Student: Here is the starting design, an antibody Fv: VH: QVQLVESGGGVVRPGRSLRLSCAASGFTLSDYDMNWVRQAPGKGLEWVAYIENVEGNTYYRDSVKGRFTISRDDSKNTLYLQMNSLRTEDTAVYYCARDVEIFGEDYIFYSYMDVWGLGTTVTVSS VL: DIVMTQSPLSLSVTPGEPASISCRSSQSLVFSGGHSDLDWYLQKPGHSPQLLIYLVSNRFSGVPDRFSGSGSGTEYTLKISRVEAEDVGVYYCMQRMLTPLTFGQGTKLEIK
Its target is a glutaredoxin domain-containing protein from Providencia: MENKLSQNVIIYTTPTCPDCRQLKEWLTKMYIPFEERDLTDPHIMAEAKARTGVRVAPITLIGDKVFYGTFISQKPDLIVALGL

A model of the two together, with the target as the first chain:
């Protein structure tokens, strides 16, 4: 049971972010469960900055690993981190 | 009408402490993230610290972490920088600066430092 | 940390002539929508810094249209189409994509 939760994927996104939509679509296509957190909430923005030091969307967290920048620039590293 | 005024600078010996103040007028300080930026004599700008408005989290450059504390008093509309264990390399003009969030079609949380204070000088020397 | 590197570190320009300042980042500043997290500040002699351009190419309120910015990825440029005496000062690029926030070393612009 805990083993299924070891790939904890959190994404920080905004509603207007095109790369956020691409990221969500790709994770869904790959059957990767994820929790989405909306950066338009100032408390979520503060959480993202505190956890990652990153100040731009989208942000992907896999365990302790942080990925940011455009979806296409993140994708190769996400593939490795997720074992795909 | 929007203004930031720093005070509390001075000449001190290494190892001593100073507290800088940054008084805001024309806006509510607690609505904005706030920064301290310094400039050593004849040198460029160096970011020191910021405090966010919502959760009050603080961030520091490595060289001041553990020695400097950024804080604010919303009832006085004032930002502070407590500087302990001062070193000669901390000698600089210290500016406070206001972050303003902007919103665009493709993003929501970009910000820039639109209002800067006048600066207060800290000199740390033997 | 993202290192910001400016060139040249100083330049002297005849009034009315163009000026160009380069800024290079140690990693890409590009985020969603193709935007880059790169601003330009000007510090005039004896004054505090002032915002000039944000998000690479957007002039801040009151900034003359002779100032323009461009770039993407790791390479950015500030151009002044016709330098005026009031443009004297030190120009800084800055990123805020990642904490700690970092400035370039500055480019001092002087009039010949």
């Amino acid at each position: 049971m805990e083993n299924k939760l070891s790939q904890n994927v959190i994404i920080y996104t905004t509603p207007t972010c095109p790369d956020c939509r691409q990221l969500k679509e790709w994770l869904t296509k790959m059957y990767i469960p994820f929790e989405e957190r909306d950066l338009t909430d100032p408390h979520i923005m503060a959480e993202a900055k505190a956890r990652t030091g990153v100040r731009v969307a989208p942000i992907t967290l896999i365990g302790d690993k942080v990925f940011y920048g455009t979806f296409i620039s993140q994708k190769p590293d996400l593939i490795v981190a997720l074992g795909l | 009408q929007v203004q930031l005024v720093e005070s509390g600078g001075g000449v001190v010996r290494p190892g001593r402490s100073l507290r800088l103040s940054c008084a805001a007028s024309g806006f509510t300080l607690s609505d904005y993230d706030m920064n301290w930026v310094r400039q050593a004599p004849g040198k460029g700008l160096e970011w020191v610290a910021y405090i966010e408005n919502v959760e009050g989290n603080t961030y520091y450059r490595d060289s001041v972490k553990g020695r400097f504390t950024i804080s604010r008093d919303d009832s006085k509309n004032t930002l502070y920088l407590q500087m302990n264990s001062l070193r000669t390399e901390d000698t600089a003009v210290y500016y406070c600066a206001r972050d303003v969030e902007i919103f665009g079609e493709d993003y929501i949380f970009y910000s820039y430092m639109d209002v800067w204070g006048l600066g207060t000088t800290v000199t740390v020397s033997s | 940390d993202i290192v910001m590197t400016q060139s040249p570190l100083s330049l002297s320009v005849t009034p009315g002539e163009p000026a160009s300042i380069s800024c290079r980042s140690s990693q890409s500043l590009v985020f969603s929508g193709g935007h880059s997290d790169l601003d330009w500040y000007l510090q005039k002699p004896g004054h505090s810094p002032q915002l000039l351009i944000y998000l690479v190419s957007n002039r801040f309120s009151g900034v003359p249209d002779r100032f323009s910015g461009s770039g993407s990825g790791t390479e950015y440029t500030l151009k002044i189409s016709r330098v005026e005496a009031e443009d004297v000062g030190v120009y800084y690029c800055m990123q805020r994509m990642l904490t700690p926030l970092t400035f370039g070393q500055g480019t001092k612009l002087e009039i010949k």
How does it sit?

Tutor: All structures and outcomes here come from computation, not experiment. With each chain numbered sequentially, the heavy chain lies against the target's helical stretch from P42 to A50, where heavy D33 and E52 form salt bridges with target K49. The light chain follows the target's G53 to V56 loop and also reaches its D19 and Y68. This design is our first reference.

Student: In CDR-H3, heavy I108 has no lasting contact and heavy S111 grazes target R55. Where does heavy I108N+S111R stand?

Tutor: Far behind the reference in the prediction, with no reliable pose. An arginine beside target R55 may be repelled, but the two mutations cannot be judged separately.

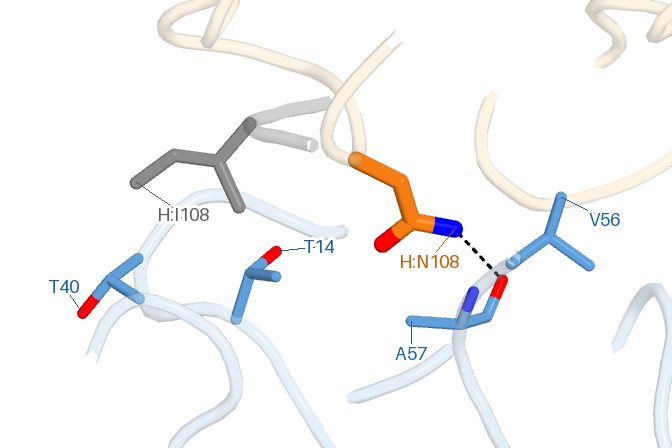
Heavy I108N, with the old side chain gray, the new one orange, and target T14, T40, V56 and A57 blue. Here and below, any dashes link polar atoms that lie close in one sampled model; the description keeps to bonds found in a majority of the models.

Student: Heavy Y107 brushes target T16, and light L98 in CDR-L3 rests on target V54. Does heavy Y107M + light L98H retain less affinity?

Tutor: Yes, far less is predicted, and the placement is uncertain. Polar histidine may suit the target valine poorly, though the methionine could contribute.

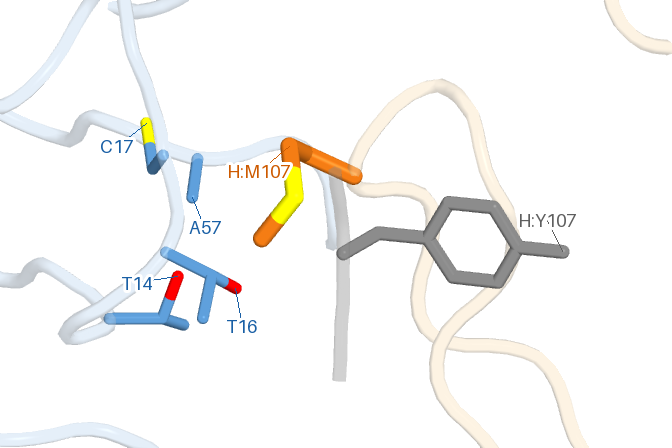
Heavy Y107M with target T14, T16, C17 and A57.

Student: Light D37 in CDR-L1 lies against target V56. Does light D37Y give better affinity?

Tutor: No, much poorer computed affinity. No dependable pose emerges, so I can only infer that the ring is too bulky here.

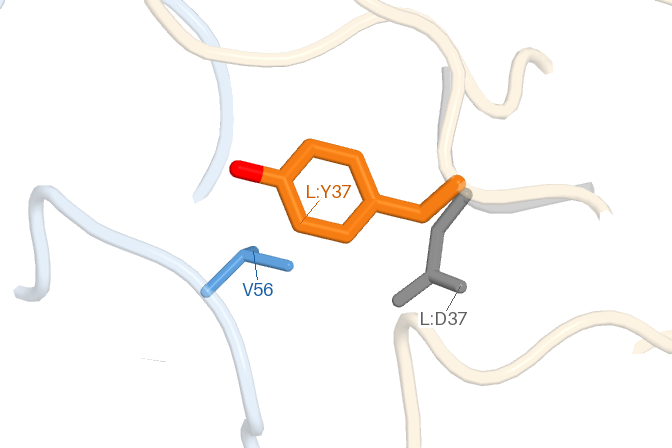
Light D37Y with target V56.

Student: Heavy Y59 in CDR-H2 leans on target K49 and A50, hydrogen-bonding to the latter's backbone. Light G33 bonds through its backbone to target D19. Is heavy Y59F + light G33L harmful or helpful?

Tutor: Neither, apparently: predicted binding is about equal, so the reference stays. Phenylalanine keeps the packing without the hydroxyl's bond, while leucine keeps the backbone bond and reaches target P18. Target K49 also trades heavy E52 for heavy E101 as a salt-bridge partner. Gains and losses may cancel.

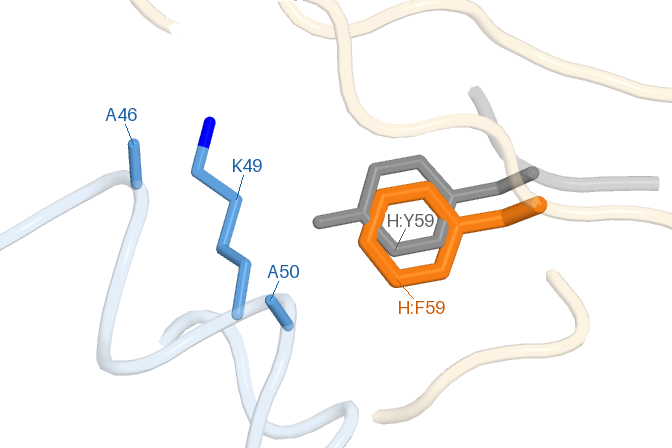
Heavy Y59F with target A46, K49 and A50.

Student: Light R96 in CDR-L3 makes a backbone hydrogen bond to target R55, with their positive charges close together. Where does light R96G stand?

Tutor: Ahead in predicted binding, so it becomes the reference. The backbone bond survives, light L98 gains contact with target Y68, and heavy E101 replaces E52 in pairing with target K49. Relief of charge repulsion is the likely reason.

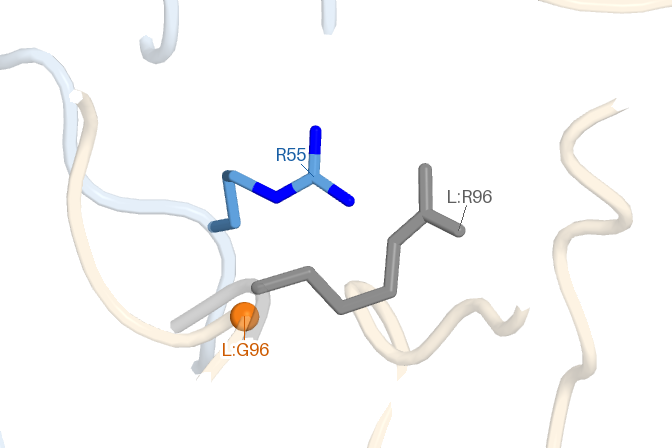
Light R96G with target R55.

Student: Light S32 in CDR-L1 nestles against target C17 and D19, hydrogen-bonding to D19 and the backbone of target A57. Does light S32K retain less affinity?

Tutor: Yes, far less is expected, and no trustworthy pose results. Lysine near an aspartate sounds attractive, but this spot probably needs serine's small size and hydroxyl.

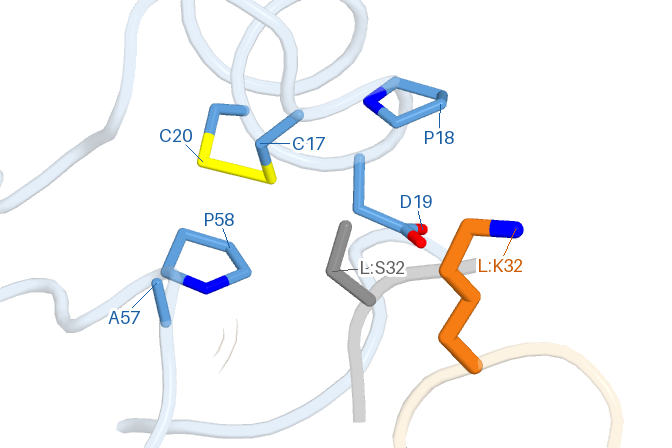
Light S32K with target C17, P18, D19, C20, A57 and P58.

Student: Heavy E101 now pairs with target K49, and light F31 covers target V56. Does heavy E101Q + light F31K give better affinity?

Tutor: No, much poorer modelled affinity, without a settled pose. The candidate gives up both a salt bridge's charge and a hydrophobic ring, and either loss could matter.

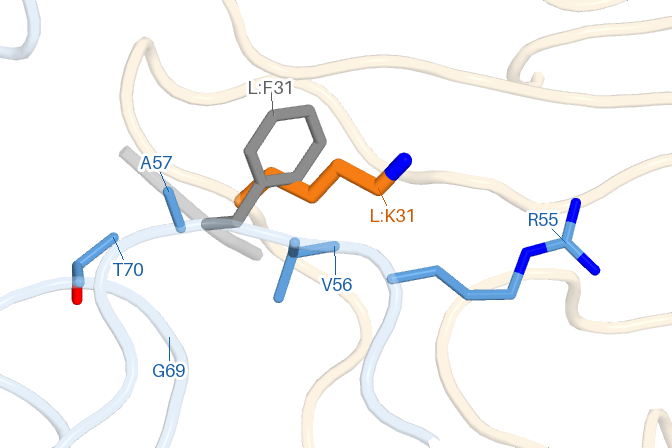
Light F31K with target R55, V56, A57, G69 and T70.

Student: Heavy F109 in CDR-H3 touches target L39, M45, R55 and V56. Light M97 lies on target V56 and Y68 and shares a backbone bond with R55. Is heavy F109P + light M97K harmful or helpful?

Tutor: Harmful, by the prediction. Proline meets target M45 and A57, while lysine keeps methionine's contacts. Placing a charge against hydrophobic side chains may be costly, although this pair does not isolate that effect.

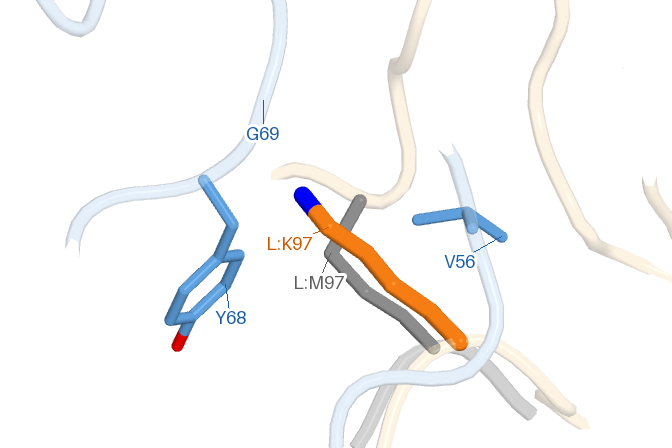
Light M97K with target V56, Y68 and G69.

Student: Heavy E52 in CDR-H2 touches target A46, and light L101 in CDR-L3 touches target R55. Where does heavy E52M + light L101Y stand?

Tutor: Far behind the reference, as computed. Both contacts persist, methionine adds target K49, and heavy E55 loses target A46. That hardly explains so large a drop. Less negative charge near K49 or crowding at R55 might.

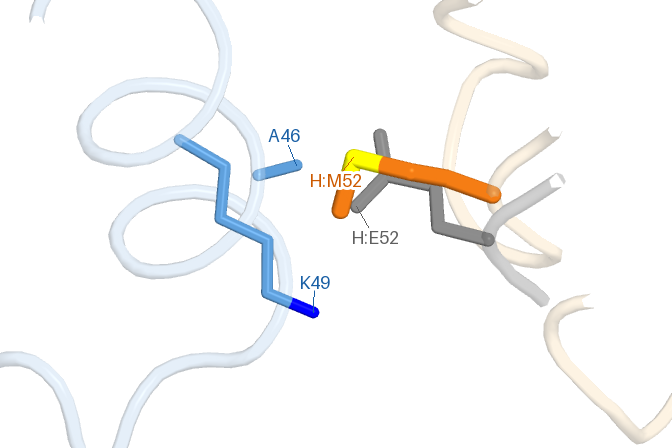
Heavy E52M with target A46 and K49.

Student: Heavy I108 still lacks a stable partner, while light L98 spans target V54 and Y68. Does heavy I108L + light L98D retain less affinity?

Tutor: Yes, much less in the model. The new leucine skims target T14, and aspartate hydrogen-bonds to target Y68 but leaves V54. Both candidates with a polar residue at light 98 fare badly, suggesting that hydrophobic contact matters there, though each carries a second mutation.

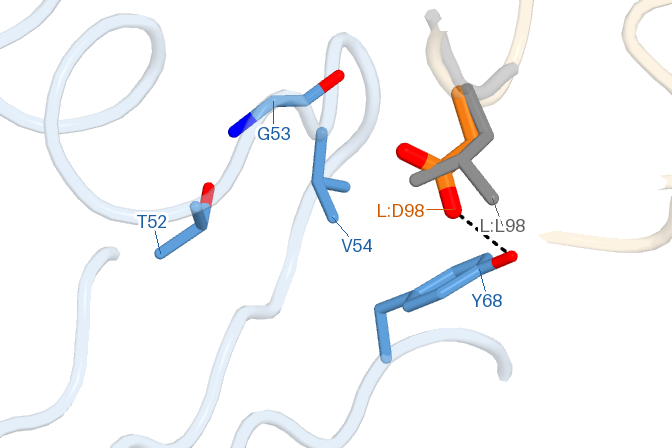
Light L98D with target T52, G53, V54 and Y68.

Student: In CDR-H3, heavy G104 makes no consistent contact and heavy D106 only grazes target T16 and C17. Does heavy G104Q+D106G give better affinity?

Tutor: No, about equal predicted affinity, so neither is kept. Glutamine finds no regular partner, the new glycine's backbone bonds to target T14 and T16, and heavy Y107 settles against target C17 and P18. Extra contacts need not mean a better design.

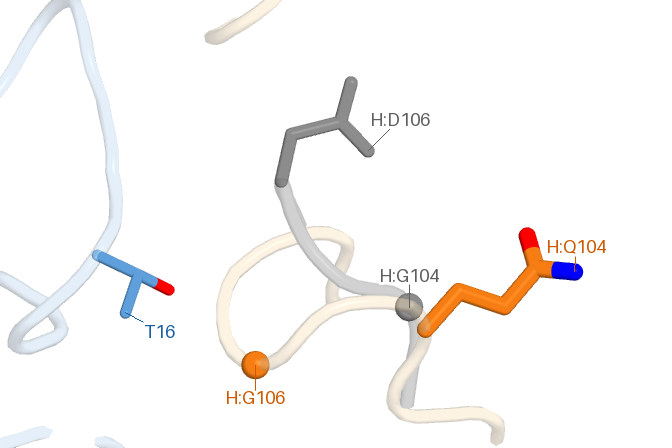
Heavy G104Q+D106G near target T16, with the old binder laid onto the new pose.

Student: Light G33 has just its backbone bond to target D19. Is light G33Y harmful or helpful?

Tutor: Harmful, the model suggests. Tyrosine keeps that bond and reaches target P18, but light S32 loses its packing and one hydrogen bond with D19. Since leucine seems tolerated in the earlier pair, the larger ring may be disturbing its neighbour.

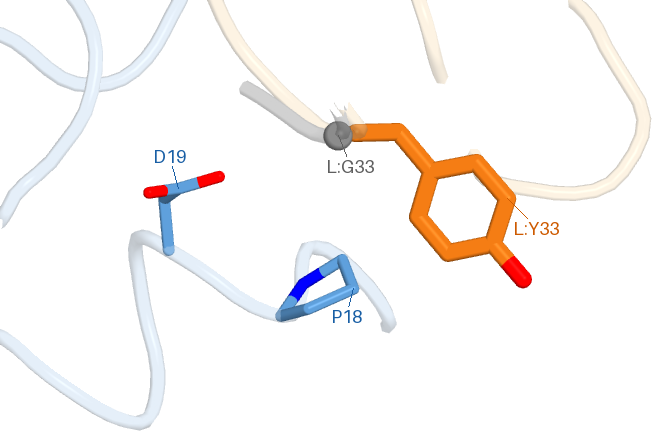
Light G33Y with target P18 and D19.

Student: In the current reference, neither heavy N53 in CDR-H2 nor heavy Y107 in CDR-H3 stays in touch with the target. Where does heavy N53H+Y107D stand?

Tutor: Ahead in computed binding, and both mutations join light R96G in the reference. Histidine remains unengaged, but aspartate lies against target T14 and hydrogen-bonds to T14 and T16. A short acceptor plausibly suits this threonine-rich loop, though an indirect contribution from histidine is possible.

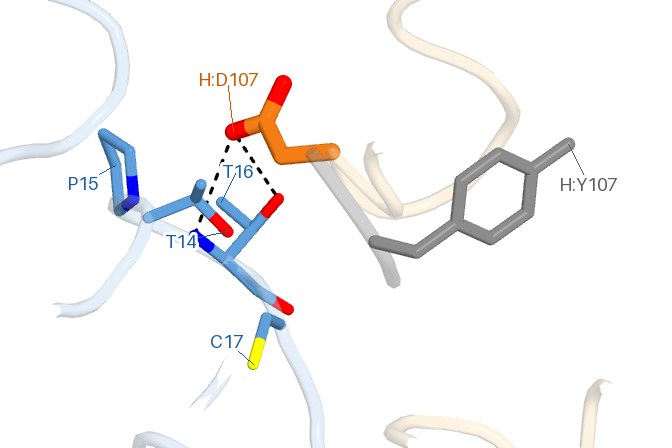
Heavy Y107D with target T14, P15, T16 and C17, the old binder laid onto the new pose.

Student: Light F31 sits on target V56, and light G33 bonds to target D19. Does light F31V+G33T retain less affinity?

Tutor: Yes, far less is predicted. Both contacts remain and threonine adds target P18, but hydrogen bonds vanish from heavy Y50 to target R55, heavy D106 to target T16, and light S32 to target D19's backbone. Shrinking the ring to valine or adding a branched residue beside the serine may shift the whole fit.

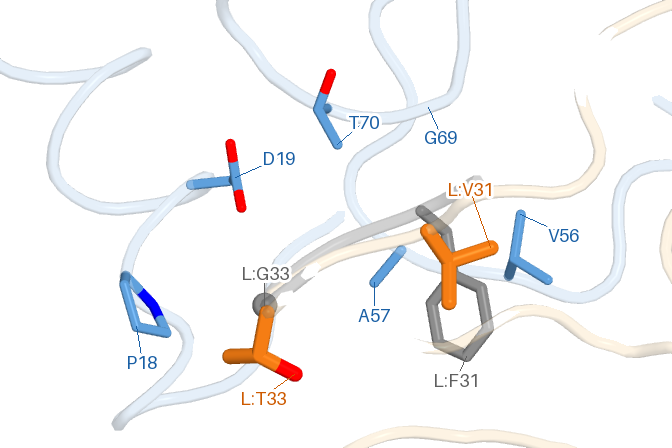
Light F31V+G33T with target P18, D19, V56, A57, G69 and T70.

Student: Heavy F109 now touches target M45 and R55, and light L101 also meets R55. Does heavy F109P + light L101Q give better affinity?

Tutor: Yes, better predicted affinity, making this the reference. Proline fits against target M45, V56 and A57, and glutamine stays on R55. Heavy Y50 moves its hydrogen bond from target R55 to K49, heavy E101 and F103 gain target M45 and T14 respectively, and heavy D107 loses one bond to target T16. A flexible polar amide may suit the arginine better than leucine or bulky tyrosine. Heavy F109P also appears in a losing candidate, so its companion mutation or the background probably matters.

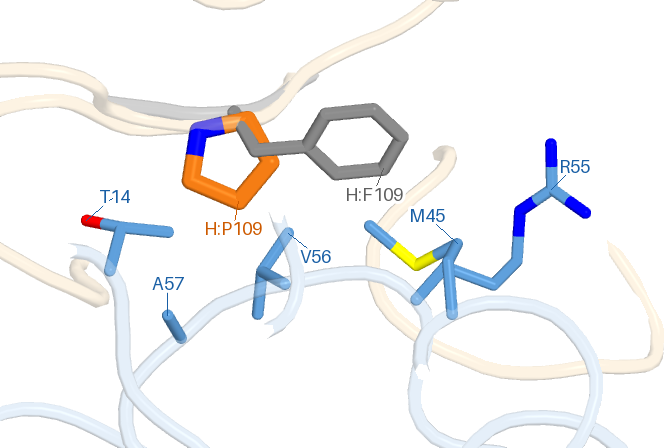
Heavy F109P with target T14, M45, R55, V56 and A57.

Student: Which design is best overall?

Tutor: The one carrying heavy N53H+Y107D+F109P and light R96G+L101Q, predicted to be far better than the start, with a confidently modelled interface: VH: QVQLVESGGGVVRPGRSLRLSCAASGFTLSDYDMNWVRQAPGKGLEWVAYIEHVEGNTYYRDSVKGRFTISRDDSKNTLYLQMNSLRTEDTAVYYCARDVEIFGEDDIPYSYMDVWGLGTTVTVSS VL: DIVMTQSPLSLSVTPGEPASISCRSSQSLVFSGGHSDLDWYLQKPGHSPQLLIYLVSNRFSGVPDRFSGSGSGTEYTLKISRVEAEDVGVYYCMQGMLTPQTFGQGTKLEIK

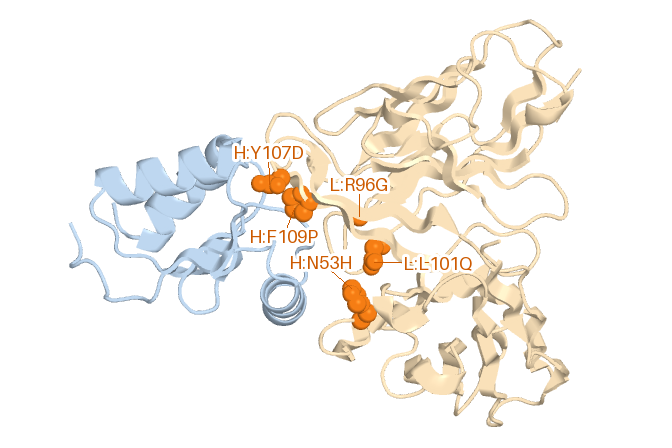
The whole final complex, with the target pale blue, the binder pale orange and side chains that differ from the start as orange spheres.

Student: What does this target want from a binder?

Tutor: The predictions favor acidic and polar partners for its positive charges. Heavy D33 and E101 pair with target K49, while heavy D99, heavy S111 and light Q101 surround target R55. Small, uncharged glycine at light 96 is the only gain traced to a single mutation.

They also favor hydrophobic light F31, M97 and L98 over target V54, V56 and Y68, and a small hydrogen-bonding residue at light 32 beside target D19. On evidence from paired mutations, a short acceptor at heavy 107 suits target T14 and T16, and compact proline at heavy 109 can fit by target M45.

They argue against positive charge near target R55, charged residues on the hydrophobic patch, lysine at light 32, and bulky tyrosine at light 33 or 37.